Mutating a nanobody against the bacterial protein YhbY

The nanobody covers a mostly helical surface of YhbY, a bacterial RNA-binding protein involved in ribosome assembly. Nonpolar side chains lie there among acidic and polar ones, with loops and the target's N-terminus at the edges. All structures and binding outcomes here are computed predictions, not assay results.

Target sequence: MKLNPSSLSSKQVKHLRALAHSIKPLLLVGKNGLTETFIQQTQKTLEDHELVKVKIIPTSSEVIKDVAEVLEKSVPCHIAQKIGKTIVIYNQREKDPVIVLPK

Starting nanobody: EVQLQESGGGLVQAGGSLRLSCAASGSKLLIYAAGWYRQAPGKQREVVAVISFVGKTEYVDSVKGRFTISRDNAKNTVYLQMNSLKPEDTAVYYCNVFLVRGGLYDEWGKGTLVTVSS

This is the structural model for those sequences.
Amino acid sequence: MKLNPSSLSSKQVKHLRALAHSIKPLLLVGKNGLTETFIQQTQKTLEDHELVKVKIIPTSSEVIKDVAEVLEKSVPCHIAQKIGKTIVIYNQREKDPVIVLPK
Amino acid sequence: EVQLQESGGGLVQAGGSLRLSCAASGSKLLIYAAGWYRQAPGKQREVVAVISFVGKTEYVDSVKGRFTISRDNAKNTVYLQMNSLKPEDTAVYYCNVFLVRGGLYDEWGKGTLVTVSS
Repeated sequence: MKLNPSSLSSKQVKHLRALAHSIKPLLLVGKNGLTETFIQQTQKTLEDHELVKVKIIPTSSEVIKDVAEVLEKSVPCHIAQKIGKTIVIYNQREKDPVIVLPK
Repeated sequence: EVQLQESGGGLVQAGGSLRLSCAASGSKLLIYAAGWYRQAPGKQREVVAVISFVGKTEYVDSVKGRFTISRDNAKNTVYLQMNSLKPEDTAVYYCNVFLVRGGLYDEWGKGTLVTVSS
């Protein structure tokens, strides 16, 4: 059982990745890792922006696979991309959604 | 090392209620997600309910409206309130927590037996 009740289709993921190409990271995973405050900040940032880029900075010992899994389960959120030190995450807002996903 | 202490199981008549608790102990503990699972005799373990760090919940259809999962982050404790119990709810109930201790892993409780008599 997943906390995100619907999965994204391949077409939807591709759309999100295209949109994410030009956005700046709004969340940084640093030396302190995945704290309570960071998880709460992630939730709020997704409510504000729907599509968010997370960067693991060089001073962090966190592994991208682990960061993605923690965020997916704890916020929760969709993982649209993992590449290098960057994770693209997504949640559609219930009120006034900005991003229209393809069918 | 993380230790999970489950409690609250027992024998109850159909229509009754039980509240399960799962207290996690250990240093520097942050539970990113948790759940309750159950295993009836001769059956596979199945998910009952899950809860995220921020409190978002999901339930298996057969318990919706009857069971409520909750958590107290300050106490590192996860709860399952079970109302309107039915004989088919009879099972060993297991707490599961998702956390970091030298890497990502799920930690499981030893289980607590719930028996619902007709």

Residues are numbered sequentially along each chain, not by an antibody scheme. Every mutation is in the nanobody, and each design is compared with the parent, the best design so far.

The first design combines Y32N in CDR1 with V50G in CDR2 and is a much poorer predicted binder. In the parent, Y32 rests against target L34, I39, V70 and S74 and hydrogen-bonds to the backbone of L34, while V50 covers target M1 and L3. Both replacements remove nonpolar surface, and no reliable binding arrangement emerges. Either could be responsible.

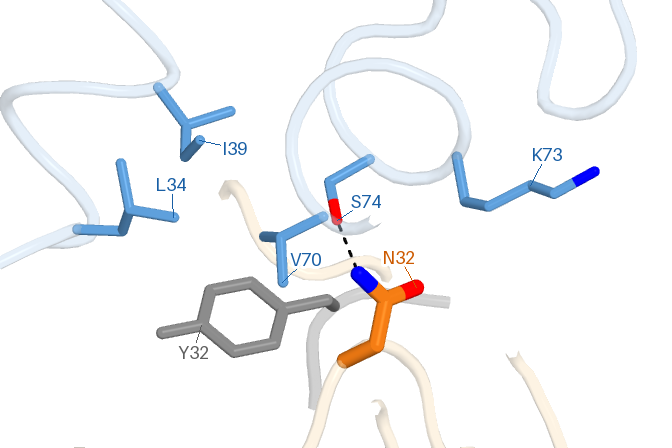
Y32N near target L34, I39, V70, K73 and S74, with the old side chain gray, the new one orange and target residues blue. Only one of the repeated predictions is pictured each time, with dashes for its possible hydrogen bonds; some don't hold up in repeat predictions, and the text doesn't count them.

Y32K alone also gives a much poorer predicted binder, with no dependable placement on the target. Lysine is long, but it probably cannot replace a flat ring among the target's L34, I39 and V70, where its charge would be costly to bury.

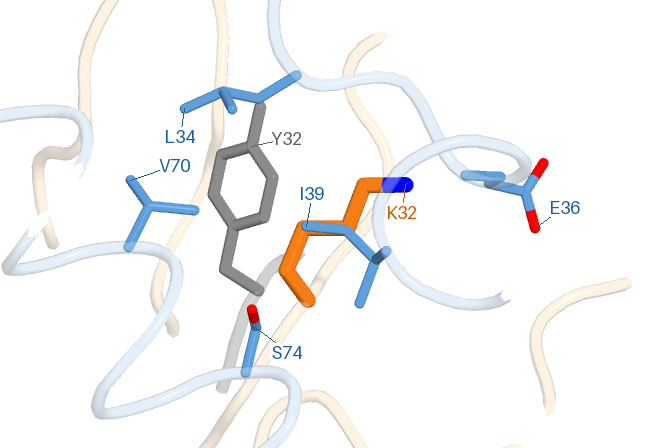
Y32K, laid onto the parent's pose, near target L34, E36, I39, V70 and S74.

With V54A in CDR2, predicted binding falls sharply. The parent's valine touches target Q43 and V75, whereas the alanine design cannot be positioned with confidence. A single methyl group may be too small to fill this space.

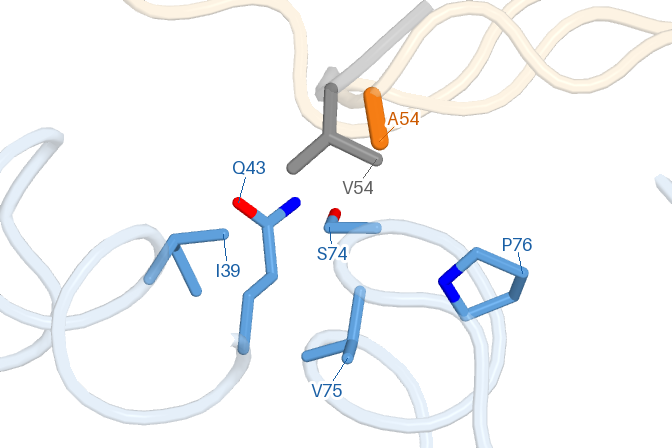
V54A beside target I39, Q43, S74, V75 and P76.

V54P, at the same position, is about as good a predicted binder as the parent. Proline keeps target Q43 and trades V75 for Q40. Nanobody contacts with target T35, K73 and P76 are lost, while others form with the N-terminus. Proline has as many side-chain carbons as valine, which may explain why it is tolerated where alanine is not. The parent is retained.

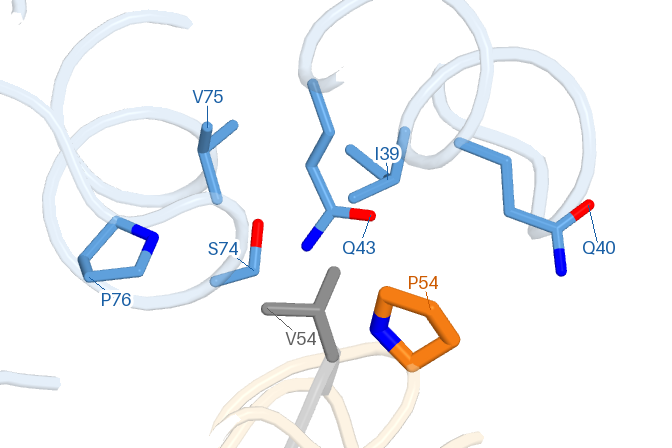
V54P with target I39, Q40, Q43, S74, V75 and P76.

L104Y, in CDR3, makes a better predicted binder. Leucine lies against target D66 and E69. Tyrosine keeps D66, gives up E69 and reaches L34, V70 and E62, forming a hydrogen bond with the last. A ring tipped with a hydroxyl seems well suited to this border between nonpolar and acidic surface. This design becomes the parent.

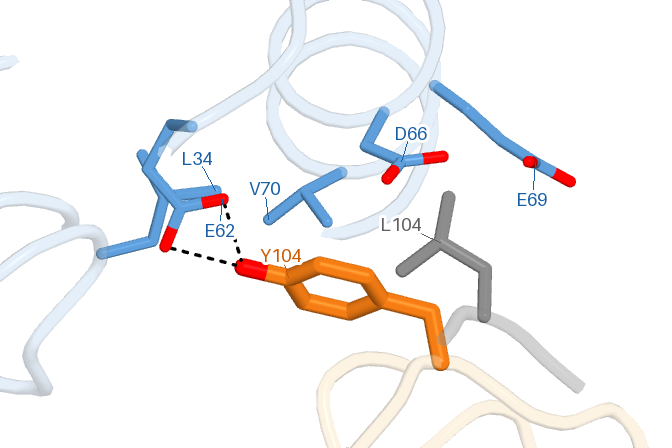
L104Y among target L34, E62, D66, E69 and V70.

The next design carries Y32G and is a far poorer predicted binder. Glycine leaves no side chain to cover target L34, I39 and V70 or to bond with the L34 backbone, and the complex is no longer reliably modelled. Evidently the new Y104 cannot compensate.

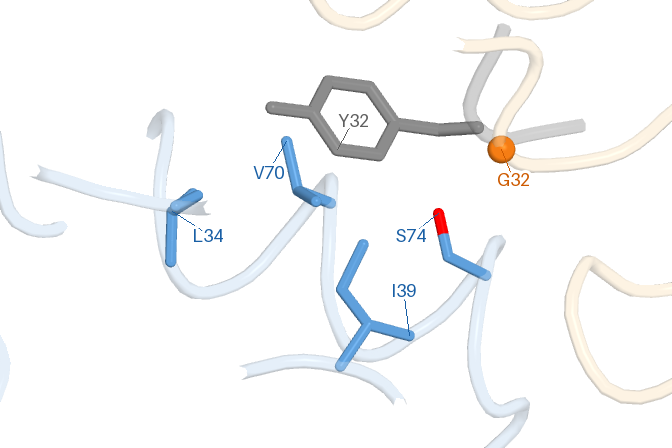
Y32G facing target L34, I39, V70 and S74.

Pairing S52N in CDR2 with F98K in CDR3 also yields a much poorer predicted binder. In the parent, S52 sits against target S74, and F98 spans target E69, V70 and K73. Asparagine may crowd the first site, and lysine could be repelled by K73 at the second, but without a trustworthy structure neither explanation can be singled out.

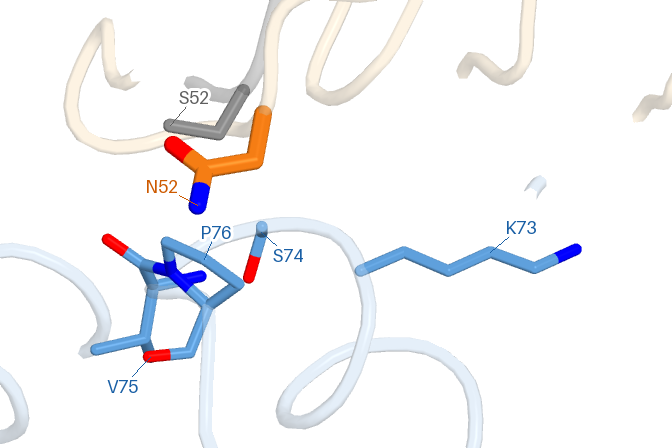
S52N, laid onto the parent's pose, near target K73, S74, V75 and P76.

G35W in CDR1 together with E58L in CDR2 greatly weakens predicted binding. The parent's G35 has no consistent target contact, and its E58 touches target L3. The new design finds no convincing fit. Tryptophan in place of glycine could disturb the nanobody itself, though the loss of glutamate may matter too.

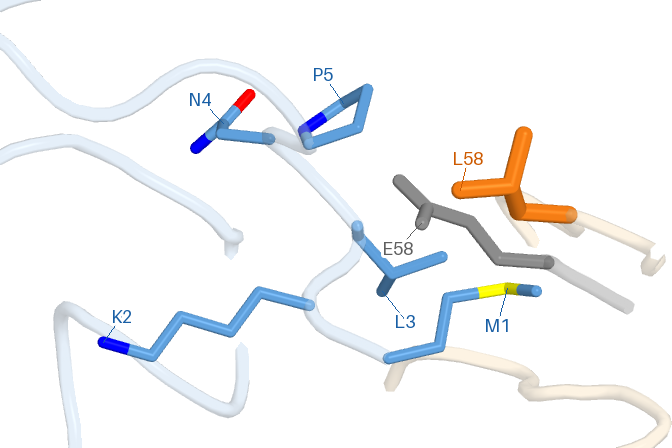
E58L beside target M1, K2, L3, N4 and P5.

A design with S52A and G103R is a better predicted binder. Alanine keeps serine's contact with target S74 and adds P76, while neighboring nanobody F53 gains target Q40. Position 103, in CDR3, makes no lasting target contact as either glycine or arginine. A small nonpolar residue may sit more snugly at 52, but the gain cannot be assigned to one mutation. Both are carried forward.

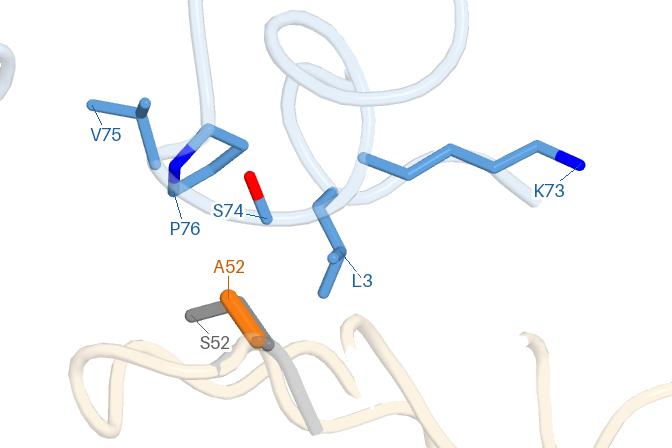
S52A near target L3, K73, S74, V75 and P76.

A52W produces a much poorer predicted binder. Tryptophan still touches target P76 but meets K73 instead of S74. Nanobody Y32 and Y104 both stop packing against target L34, and nanobody V54 loses a backbone hydrogen bond with target S74. The large ring appears to wedge the surfaces apart.

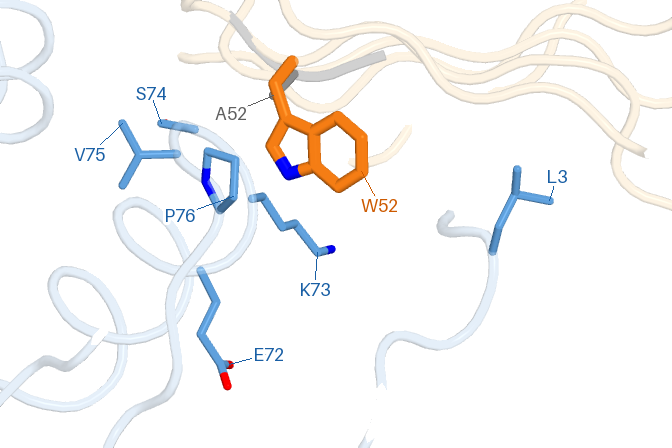
A52W against target L3, E72, K73, S74, V75 and P76.

Y59F in CDR2 combined with F98R is likewise a far poorer predicted binder. Position 59 goes from no regular contact to grazing target M1. Arginine replaces the ring's packing with a salt bridge to target E69, but brings its positive charge near target K73. Nanobody Y32 shifts from target L34 and I39 toward E69 and K73. That displacement may outweigh the salt bridge, although the two mutations are not separated here.

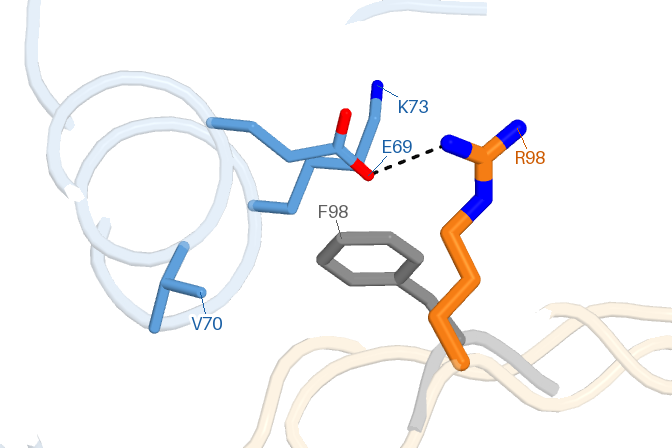
F98R beside target E69, V70 and K73.

With F53L in CDR2, the nanobody is a better predicted binder. Leucine preserves phenylalanine's contacts with target E36, I39 and S74, including the backbone hydrogen bond to S74, but no longer reaches Q40. Nanobody A52 loses target P76, while framework residue N73 now touches and hydrogen-bonds to target E36. The smaller side chain may let the framework settle closer. This design is the new parent.

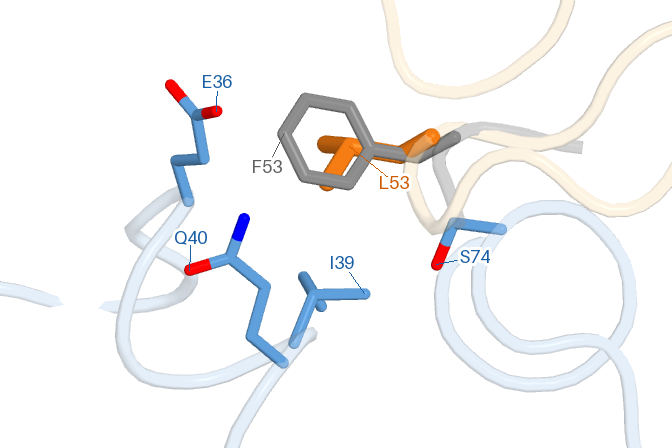
F53L with target E36, I39, Q40 and S74.

K56R, in CDR2, leaves predicted binding essentially unchanged. Arginine keeps lysine's positive charge and its contact with target P76, but lacks its hydrogen bond to the backbone of target L3. Nanobody N73 also stops packing against target E36. These losses seem to cost little, and the parent keeps its lysine.

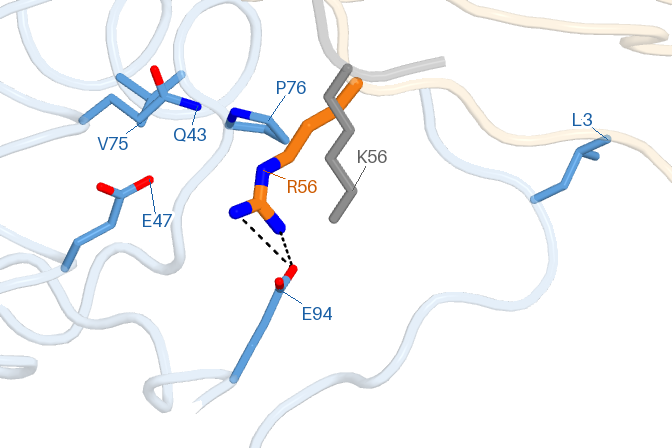
K56R near target L3, Q43, E47, V75, P76 and E94.

F98I gives a much poorer predicted binder. Isoleucine retains target K73 but exchanges E69 and V70 for M1. Target M1 in turn leaves nanobody V47 and E58 for N96, and nanobody L30 loses target T35. The branched side chain may lie less well on the helix than a flat ring does, shifting the interface.

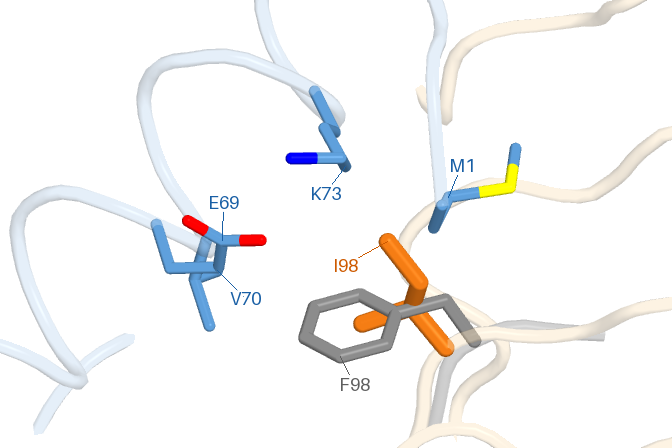
F98I with target M1, E69, V70 and K73.

Predicted binding is also far poorer when Y32Q accompanies V54T. The parent's Y32 covers the nonpolar patch around target L34, and its V54 touches target I39, Q43 and V75, with a backbone hydrogen bond to S74. No credible complex is found for the new design. Both mutations make a packing residue more polar, so either or both may be at fault.

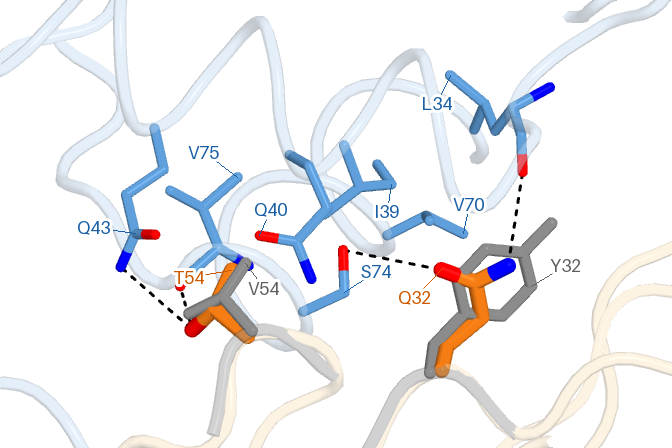
Y32Q and V54T among target L34, I39, Q40, Q43, V70, S74 and V75.

The design joining T57D in CDR2 to F98L is a much poorer predicted binder. Aspartate loses threonine's faint contact with target L3, and leucine holds target V70 and K73 but not E69. Nanobody D106 comes near the similarly negative target E69, while contacts with target T35, M1 and S74 are lost elsewhere. Repulsion and looser packing may both contribute, and neither mutation is isolated.

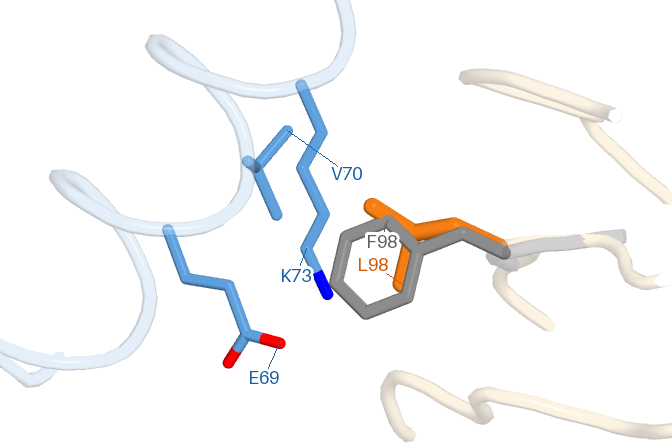
F98L beside target E69, V70 and K73.

Y59F with F98A is neither a better nor a poorer predicted binder. Position 59 brushes target M1 before and after, and alanine only skims target K73 where the ring spanned three residues. Nanobody L53 loses target S74 and V50 loses target L3, while A52 and K56 gain packing on L3 and R103 reaches target V63. The contacts do not readily explain the tolerance. The ring at 98 is evidently dispensable in this combination, so an ill-fitting side chain there may cost more than a small one. The parent is kept.

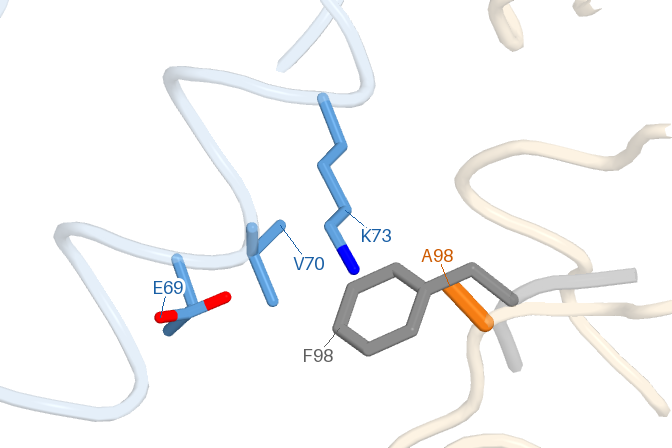
F98A facing target E69, V70 and K73.

The best design overall carries S52A, F53L, G103R and L104Y. It is a far better predicted binder than the starting nanobody, and its interface is modelled with confidence.

Final nanobody: EVQLQESGGGLVQAGGSLRLSCAASGSKLLIYAAGWYRQAPGKQREVVAVIALVGKTEYVDSVKGRFTISRDNAKNTVYLQMNSLKPEDTAVYYCNVFLVRGRYYDEWGKGTLVTVSS

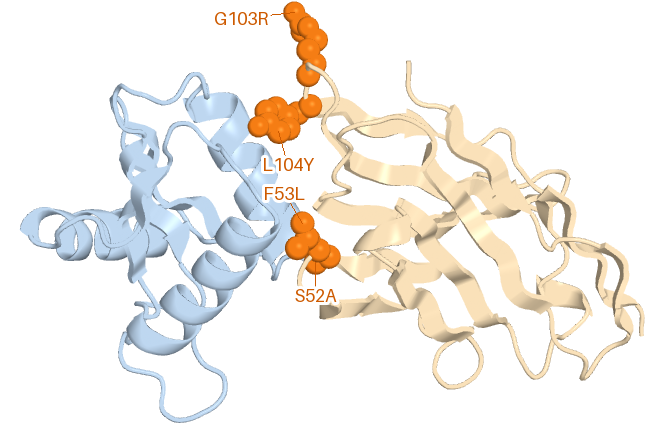
The final complex, with the target pale blue, the nanobody pale orange and side chains that differ from the start as orange spheres.

The predictions favor a binder that covers the target's nonpolar L34, I39 and V70 and forms hydrogen bonds around them. Tyrosine at nanobody position 32 does both, and tyrosine at 104 extends the cover while bonding to target E62. Along target S74 and V75, where CDR2 pairs backbone to backbone, they favor a small residue such as alanine at 52, leucine over phenylalanine at 53, and valine or proline at 54. Lysine and arginine serve about equally at 56. Phenylalanine suits 98, though alanine is tolerated alongside Y59F.

The changes to avoid, on these predictions, are replacing Y32, shrinking 54 to alanine, and putting tryptophan at 52 or isoleucine at 98. Leucine or a positive charge at 98, beside target K73, is also suspect, although each appears only with a second mutation.